# A nanobody against an AbiEi antitoxin

The starting design is a 116-residue nanobody that lays its three CDR loops and part of its framework against the target, an AbiEi antitoxin and transcriptional regulator from Bacteroidota (possibly just one domain of it). None of the binders here has been made or tested, so every structure and binding effect is a prediction.

Target: MILPFQSQPISHQVLMSLLKDYKRPNDKINELVKDDKLIPLKRGVYIWNSAQQPENFTIANALYGPSYISVESALSFHSIIPEQVFGITSMTTKQSKVFDNRICRFEYKHLTTPYFSFGIKQEKLREDQFALVACSEKALFDKIITTSGILFRSEQAASEFLLENMRMDEEQLKSFDIEMMQSWIIDAPKKESLSFTIKAIEKL

Starting binder: QVQLQESGGGLVQPGGSLRLSCAASGDIFFYYELGWYRQSPGKQRELVATINYAGLIFHVYSVKGRFTISRENAKNAWYLQMNSLKPEDTGVYYCHALDDDDEDSWGQGTQVTVSS

Predicted starting complex, target first:
Amino acid sequence: MILPFQSQPISHQVLMSLLKDYKRPNDKINELVKDDKLIPLKRGVYIWNSAQQPENFTIANALYGPSYISVESALSFHSIIPEQVFGITSMTTKQSKVFDNRICRFEYKHLTTPYFSFGIKQEKLREDQFALVACSEKALFDKIITTSGILFRSEQAASEFLLENMRMDEEQLKSFDIEMMQSWIIDAPKKESLSFTIKAIEKL
Amino acid sequence: QVQLQESGGGLVQPGGSLRLSCAASGDIFFYYELGWYRQSPGKQRELVATINYAGLIFHVYSVKGRFTISRENAKNAWYLQMNSLKPEDTGVYYCHALDDDDEDSWGQGTQVTVSS
């Protein structure tokens, strides 16, 4: 039987444990990579080259963390915006970084605690596949915070961003948890812009 | 530097169950990977199970279906539920944490003995 983790990203340490019966497990890893049976995503993180490849969000969490999927990737996942998104963007407490590998482009943007820790959910993507993903409210805030040049000085500017630029689903915006969003602002950058965003949502 | 302490080991009959707990002295939310290892008499320490910060779980083949790793961030703890225990599961079980700077922390170990 082939190893039971064909649908999961694998750390080097886990892979060494799986190959412990080989005299030189690192040589076996190199052989598997050379034979295109194992795909290195970065040093120390691999996936099997198989038909049951892990979900890209699950890969993103394993590739560079702690992290969670956010901004357009999470907004699209929650159907808040109409566009499909092909690159994957995550927030992290680590230094911002980009991995452009054979699977896709993975981007990580830095946030500090305590704000980083808010609004993160474990999402089930399919059987035995999970990822940490921002809830819709956090994904929106993260988009405003991490995008250079986005500053709102009025409710009208925030409304135009939500409805015209991002083309967000109005009915879903109406369901946003305003009290939860308010509770995050004290620890967040761009407080005025976030406040105008809440006011724009309240008027929908 | 987090400090780890295992509990829940003991003597159990074959087919029985034990639940191991690892208590951490600090916030485990930011730890990249948490795990359980064991060392059987006369053997090297081996990986048993891992769970990462996102909930990705690995169990070695010999325990799959019998052991379950889980975590409780609010309690700064993680667990190994061990069912259908066999004599070959006998050993010292260690909890392990890998932080976001790839620094290891280890517990002192707890003895699990499966014998009639």
């Amino acid at each position: 039987m082939i190893l039971p983790f064909q649908s999961q990203p694998i750390s080097h340490q886990v892979l060494m444990s799986l190959l412990k019966d080989y005299k030189r497990p690192n040589d076996k890893i190199n052989e598997l990579v050379k034979d295109d049976k194992l795909i290195p995503l970065k040093r120390g993180v691999y996936i099997w080259n198989s038909a049951q490849q892990p979900e890209n969000f699950t890969i993103a969490n394993a590739l560079y963390g702690p992290s969670y999927i956010s901004v357009e990737s999470a907004l699209s996942f929650h159907s808040i915006i109409p566009e499909q998104v092909f690159g994957i963007t995550s927030m992290t407490t680590k230094q911002s970084k980009v991995f452009d590998n054979r699977i896709c482009r993975f981007e990580y943007k830095h946030l500090t605690t305590p704000y980083f820790s808010f609004g993160i959910k474990q999402e089930k993507l399919r059987e035995d596949q999970f990822a940490l993903v921002a809830c819709s409210e956090k994904a929106l805030f993260d988009k405003i915070i991490t995008t250079s040049g986005i500053l709102f000085r009025s409710e009208q500017a925030a409304s135009e961003f939500l409805l015209e630029n991002m083309r967000m689903d109005e009915e879903q915006l109406k369901s946003f948890d305003i009290e939860m969003m308010q509770s995050w602002i004290i620890d967040a950058p761009k407080k005025e812009s976030l406040s105008f965003t809440i006011k724009a949502i309240e008027k929908l | 530097q987090v400090q780890l302490q295992e509990s829940g080991g003991g003597l159990v009959q074959p087919g029985g169950s034990l639940r191991l707990s690892c208590a951490a002295s600090g916030d485990i939310f930011f730890y990249y990977e948490l795990g359980w290892y064991r060392q059987s008499p006369g053997k090297q320490r081996e990986l048993v199970a891992t769970i990462n910060y996102a909930g990705l779980i690995f169990h070695v083949y010999s325990v799959k279906g019998r052991f379950t790793i889980s975590r409780e961030n609010a309690k700064n703890a993680w667990y190994l539920q061990m069912n259908s225990l066999k004599p070959e599961d006998t050993g010292v079980y260690y909890c392990h944490a890998l932080d976001d700077d790839d620094e290891d922390s280890w517990g002192q170990g707890t003895q699990v003995t499966v014998s009639s």

Numbering is sequential along each chain, with no antibody scheme. The binder's CDR2 spans two patches: F58 rests on target F5, V14 and L18, while Y53 lies along target N61 and the G65–S67 loop. CDR1 and CDR3 approach that loop too, and framework residues Y37, E46 and L47 meet the target between Q13 and K20. Each variant is built on and compared with the current lead, initially this design.

## F58→V

Binder F58, in CDR2, packs against target F5, V14 and L18. Per the model, F58→V probably lowers affinity for the target. No reliable pose emerges, so the new contacts are unknown. Valine may be too short to span this hydrophobic patch.

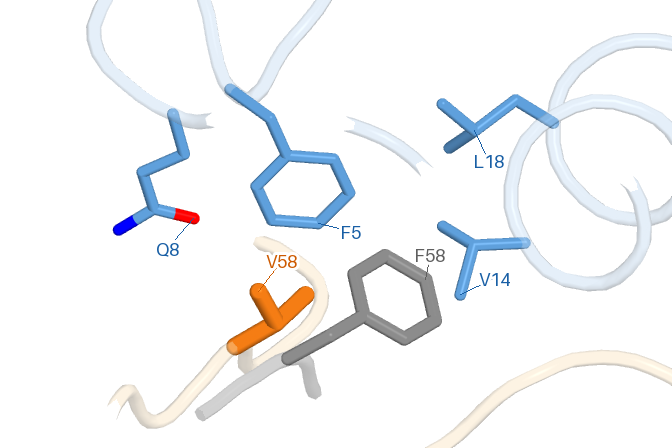
F58→V beside target F5, V14 and L18, with the old side chain gray, the new one orange and target residues blue. These views use one predicted model apiece and draw its polar contacts as dashes; the text follows the consensus of the predictions, so the two can differ.

## Y32→N + E33→R

In CDR1, Y32 hydrogen-bonds to the backbone of target A62 and rests on G65, while E33 only grazes target S11, Q13 and V14. Carrying both replacements, the nanobody is predicted to be a weaker binder than the current lead. Its placement is uncertain, and the loss of a ring cannot be separated from the charge reversal.

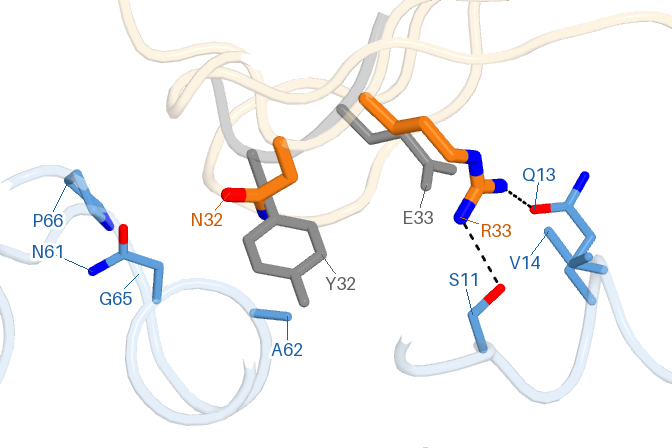
Y32→N + E33→R with target S11, Q13, V14, A62 and G65.

## L56→Y

L56, in CDR2, lies against target Q8 and P9. The predicted effect of L56→Y, in two words: far better. Tyrosine keeps target Q8 and reaches F5, probably extending the aromatic cluster around binder F58. The pose also shifts: binder Y32 trades its hydrogen bond for packing on target V45 and A62, and binder E33 bonds to target S11. This variant becomes the current lead.

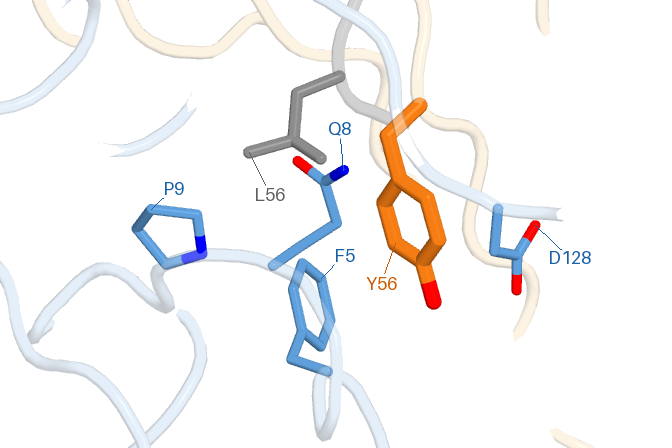
L56→Y with target F5, Q8 and P9.

## F30→D + A54→N

In the current lead, CDR1's F30 packs on target P66, F116, I120 and L132, and CDR2's A54 touches target F130. The computed verdict on this pair is a gain, and both replacements are carried forward.

D30 merely brushes target K94, and N54 hardly meets target N61 and A62, so their own contacts do not explain the result. The binder shifts, bringing its Y32 onto target K42, its T50 onto target V14 and its Y53 into a bond with the backbone of target Y64. The benefit may lie in this new seating, though neither replacement can be credited alone.

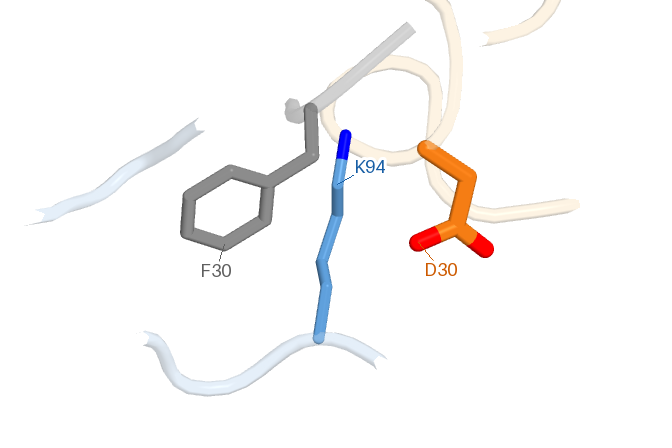
F30→D near target K94, with the old binder laid onto the new pose.

## Y32→G

Binder Y32 now packs against target K42 and V45, both in strands. All told, the Y32→G variant is predicted to bind much more weakly. Glycine makes no lasting contact. The ring probably matters because it covers the valine and the hydrocarbon stem of the lysine, and glycine may also loosen CDR1.

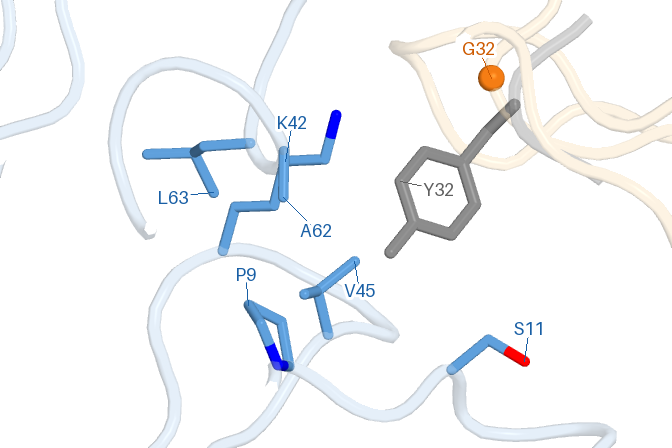
Y32→G with target K42, V45 and A62.

## Y53→E + N54→D

Binder Y53 hydrogen-bonds to the backbone of target N61, A62, Y64 and G65 and packs on the last three, while N54 sits at the edge of target N61 and A62. Per the model, this pair probably lowers affinity sharply. No dependable pose is found. Two adjacent carboxylates may be costly to bury near backbone carbonyls, but their separate effects are unknown.

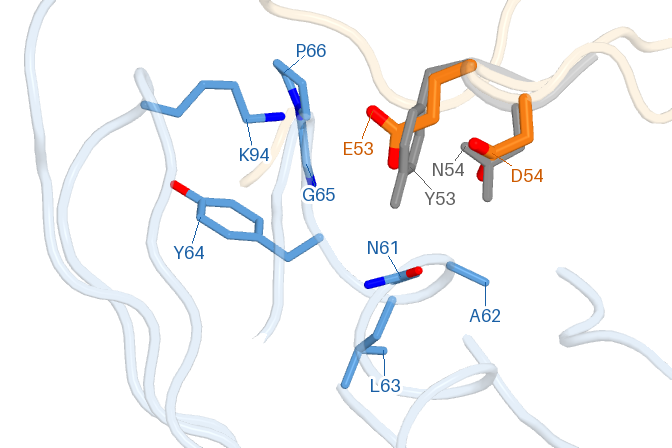
Y53→E + N54→D near target N61–P66, with the variant laid onto the earlier design's pose.

## D100→I

D100, in CDR3, forms salt bridges with target K42 and K94 and packs on Y64. Carrying D100→I, the nanobody is expected to be a far weaker binder than the current lead. Isoleucine settles on target V45 and A62, and in the shifted pose binder Y32 loses target K42 and V45. Binder D99 picks up target K94, but that apparently cannot make up for the lost charge pairing and displaced ring.

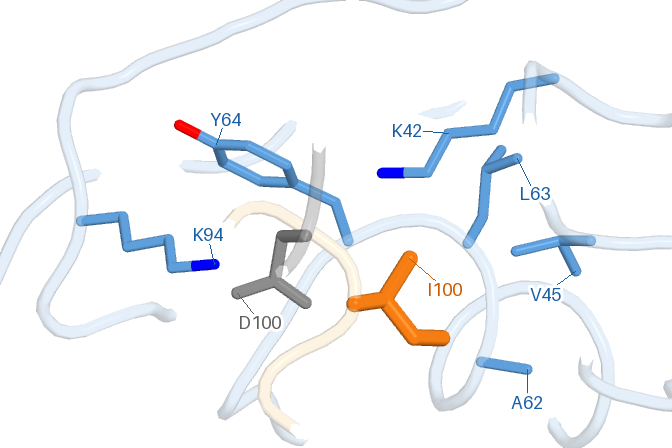
D100→I with target K42, V45, A62, Y64 and K94.

## F58→V + L98→F

Binder F58 covers target F5, V14 and L18, while CDR3's L98 has only glancing contact with target S11 and Q13. In short, the prediction for this pair is much worse. V58 retains only target F5, F98 packs on target S11 and G44, and the pose moves. The shrunken hydrophobic contact fits the earlier result for F58→V alone, although F98 may share the blame.

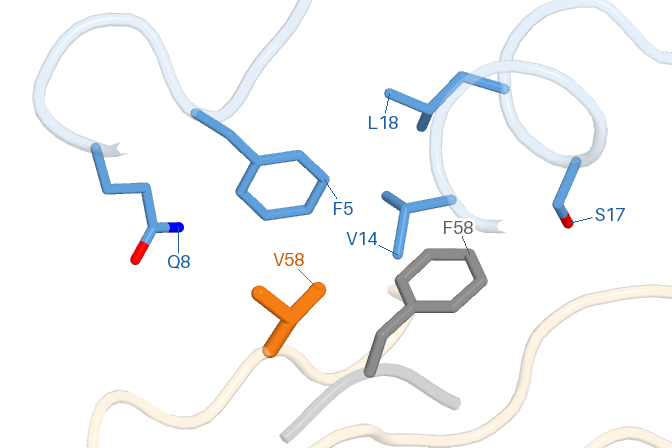
F58→V with target F5, V14 and L18.

## D102→V

D102, in CDR3, lies against target loop residues R43 and G44. The modelled verdict on D102→V is a loss. Valine touches the same residues, but binder Y32 leaves target K42, and binder T50 and F58 leave target V14. An acid may suit the neighboring arginine better, even without a defined salt bridge.

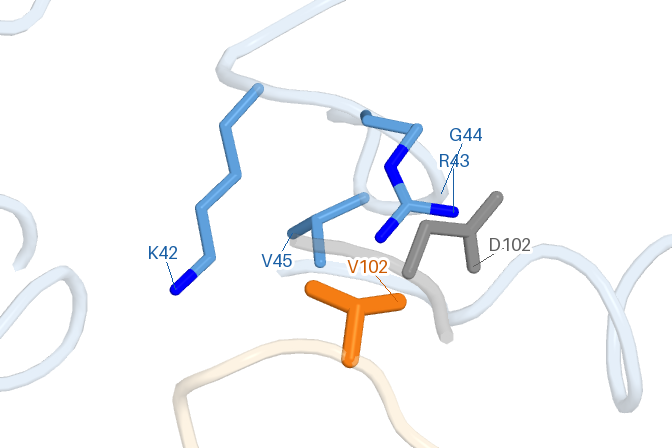
D102→V with target R43 and G44.

## Y53→L

Binder Y53 holds a web of hydrogen bonds to the target backbone from N61 to G65, where a helix runs into a loop. All told, the Y53→L variant is predicted to bind much more strongly, and it becomes the current lead.

Leucine gives up those bonds but still packs on target A62 and Y64. Binder F29 gains target G65, and binder N52 and N54 both bond to target Q8, although CDR3 loses salt bridges to target K42 and K97. The smaller side chain probably lets its neighbors settle closer. Hydrogen bonds have to repay the cost of shedding water, so having more is not automatically better.

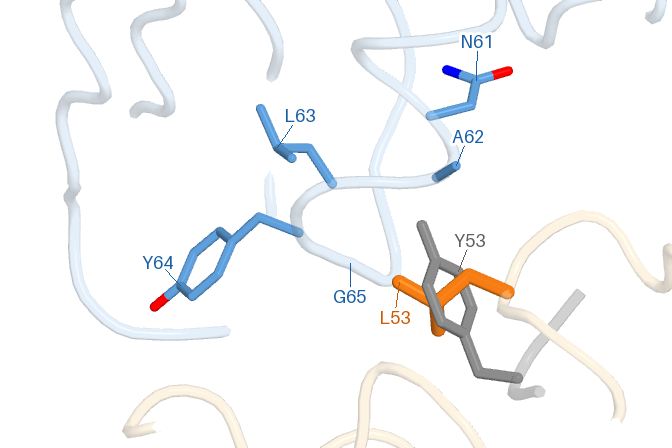
Y53→L with target N61, A62, Y64 and G65.

## Y32→N + N54→L

Binder Y32 rests on target K42 and V45. N54 now hydrogen-bonds to target Q8 and the backbone of T58, and packs on Q8, N61 and A62. Per the model, these replacements probably cut affinity substantially. N32 bonds to target K42 but leaves V45, while L54 keeps target N61 and A62 without either hydrogen bond. Lost packing at one site and lost polar pairing at the other could each contribute.

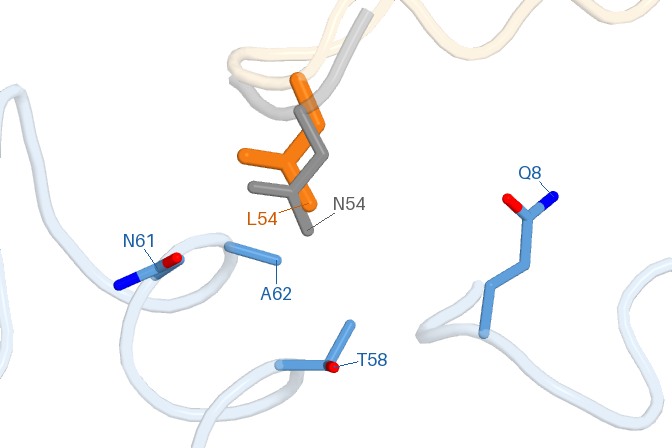
N54→L with target Q8, T58, N61 and A62.

## D30→Y + L53→I

Binder D30 scarcely reaches target K94, and L53 sits on target A62 and Y64. With both replaced, the nanobody is predicted to be a much weaker binder than the current lead. Y30 takes up target P66, F116, I120 and L132, the patch F30 once occupied, and I53 moves to target Q122 and L132. Binder F29 loses target G65, P66 and K94. The ring may draw the binder into a poorer pose, though isoleucine's shape could also be responsible.

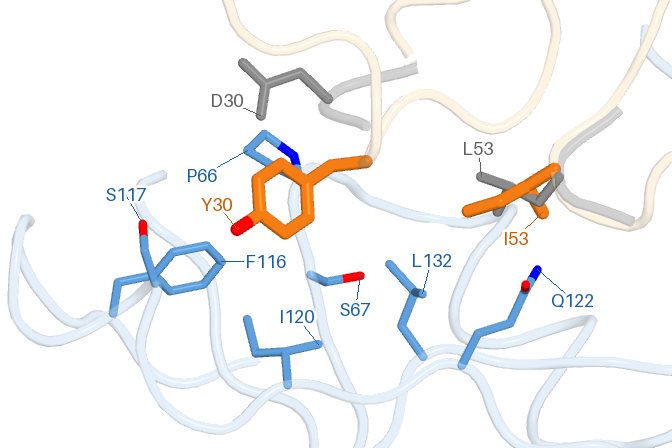
D30→Y + L53→I with target P66, F116, I120, Q122 and L132, the old binder laid onto the new pose.

## L98→Y

In the current lead, binder L98 packs against target Q13. Summed up briefly, the prediction for L98→Y is far worse. Tyrosine keeps that contact and adds a hydrogen bond to the backbone of target R43. However, binder E33 loses its bond to target Q13, and binder F29 loses target G65 and K94. A ring may crowd this spot, which would also fit the variant containing L98→F.

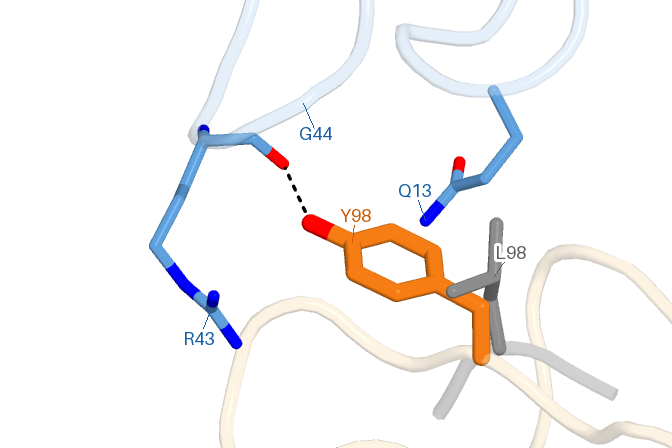
L98→Y with target Q13, R43 and G44.

## D102→E

Binder D102 packs on target R43. The computed verdict on D102→E is a large loss. Glutamate touches target R43 and G44, and binder D100 regains target K42, but binder E33 and H96 both lose their hydrogen bonds to target Q13. Since the charge is unchanged, the extra length probably disturbs the fit. Together with the valine result, this suggests that aspartate's size matters as well as its chemistry.

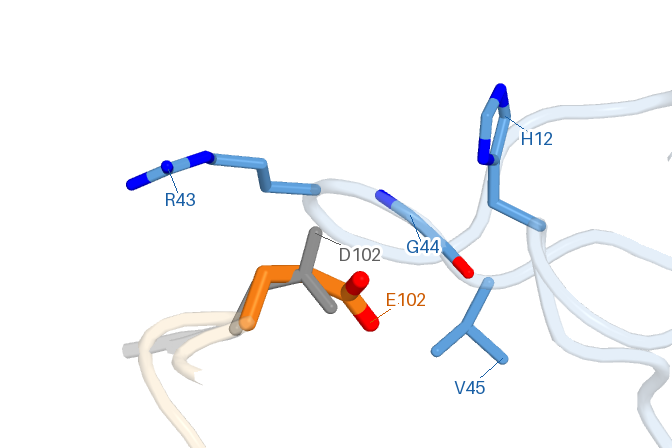
D102→E with target H12, R43 and G44.

## L53→F

Binder L53 contacts target A62 and Y64. All told, the L53→F variant is expected to bind more weakly. Phenylalanine covers more, adding target L63 and G65, and CDR3's salt bridges to target K42 and K97 return. Yet binder F29 loses target G65, N52 loses target Q8, and E33 loses target Q13. As with tyrosine, the ring seems to take room that neighboring residues use better.

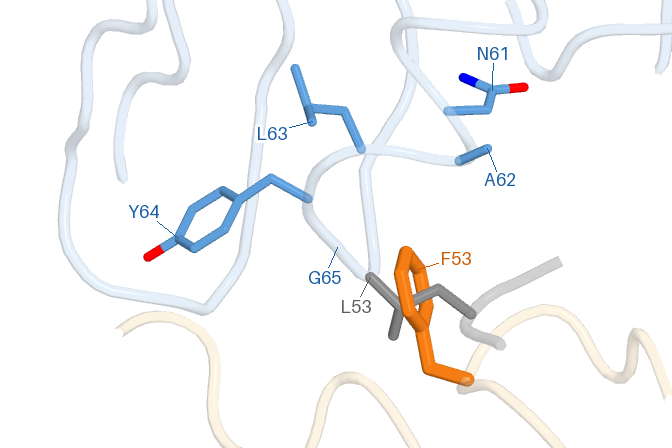
L53→F with target A62, L63, Y64 and G65.

## N54→W + D100→W

Binder N54 bonds to target Q8 and T58, while D100 packs on target Y64 and pairs with K94. Per the model, the two tryptophans probably lower affinity. W54 spreads over target P9, T58, N61, A62 and F130, and W100 over target A62 and Y64–P66, both making new hydrogen bonds. But the original polar contacts disappear, and the shifted pose pulls binder F29 off target G65 and K94, and binder Y32 off target K42. Together, the large rings apparently displace more than they add.

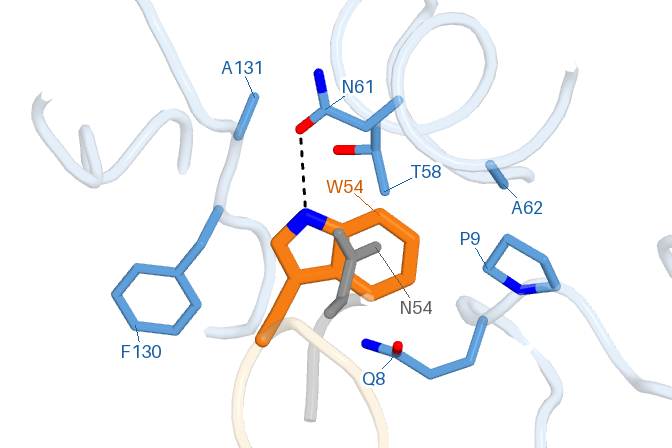
N54→W with target Q8, P9, T58, N61, A62 and F130.

## L53→V + Y56→W

Binder L53 packs on target A62 and Y64, and Y56 on target F5 and Q8. Carrying this pair, the nanobody is predicted to be a far weaker binder than the current lead. V53 touches only target G65 and W56 only target Q8, while binder F29, Y32 and E33 also lose contacts. Valine may be too short and tryptophan the wrong shape, but neither is tried alone.

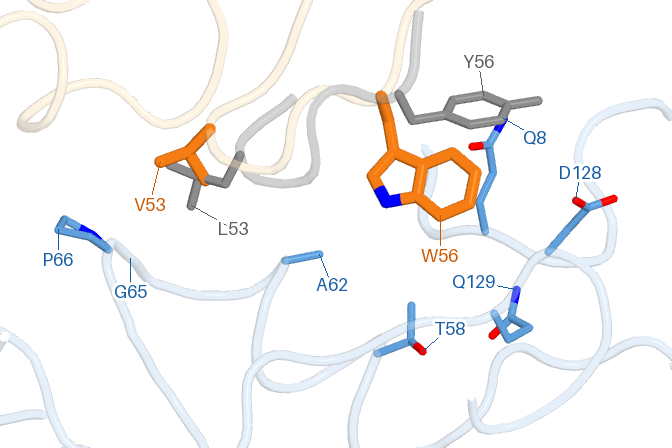
L53→V + Y56→W with target Q8, A62 and G65.

## The final design

The best design overall carries F30→D + Y53→L + A54→N + L56→Y. It is predicted to bind far better than the start, with a confidently modelled interface.

Final binder: QVQLQESGGGLVQPGGSLRLSCAASGDIFDYYELGWYRQSPGKQRELVATINLNGYIFHVYSVKGRFTISRENAKNAWYLQMNSLKPEDTGVYYCHALDDDDEDSWGQGTQVTVSS

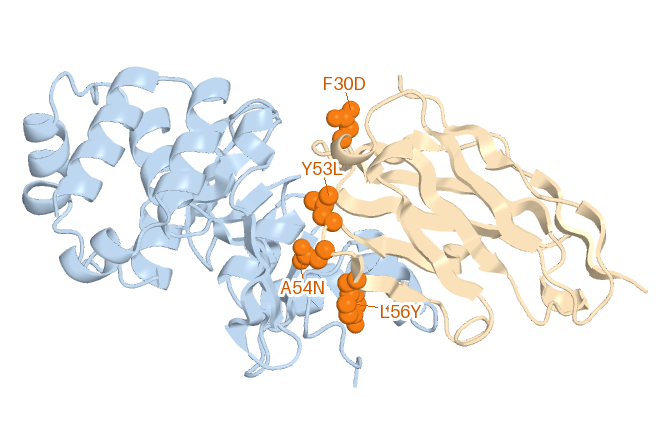
The final complex, with the target pale blue, the binder pale orange and the side chains that differ from the start as orange spheres.

## What this target wants from a binder

The predictions favor aromatic side chains at three binder positions: F58 over target F5, V14 and L18, Y56 against target F5 and Q8, and Y32 across target K42 and V45. Against target A62 and Y64, they favor leucine at binder position 53, which leaves room for F29 on the target's G65–P66 loop. Both rings tried at 53 do worse, as do the variants with isoleucine, valine or glutamate, though those three each carry a second replacement.

Around this packing, the favored design places polar partners. Binder N52 and N54 bond to target Q8, and binder E33, Y37 and H96 to target Q13. Aspartate is preferred at binder positions 100, paired with target K94, and 102, beside target R43. Leucine is preferred at 98, and D30 belongs to the favored pose, although its own contribution is unresolved.

The predictions argue against shrinking binder residues 32 or 58, making 100 hydrophobic, lengthening 102, or putting a ring at 98. They also give no support to reaching for the target's F116, I120 and L132 patch from position 30. A larger footprint for one side chain tends to be a poor trade when it unseats the neighbors.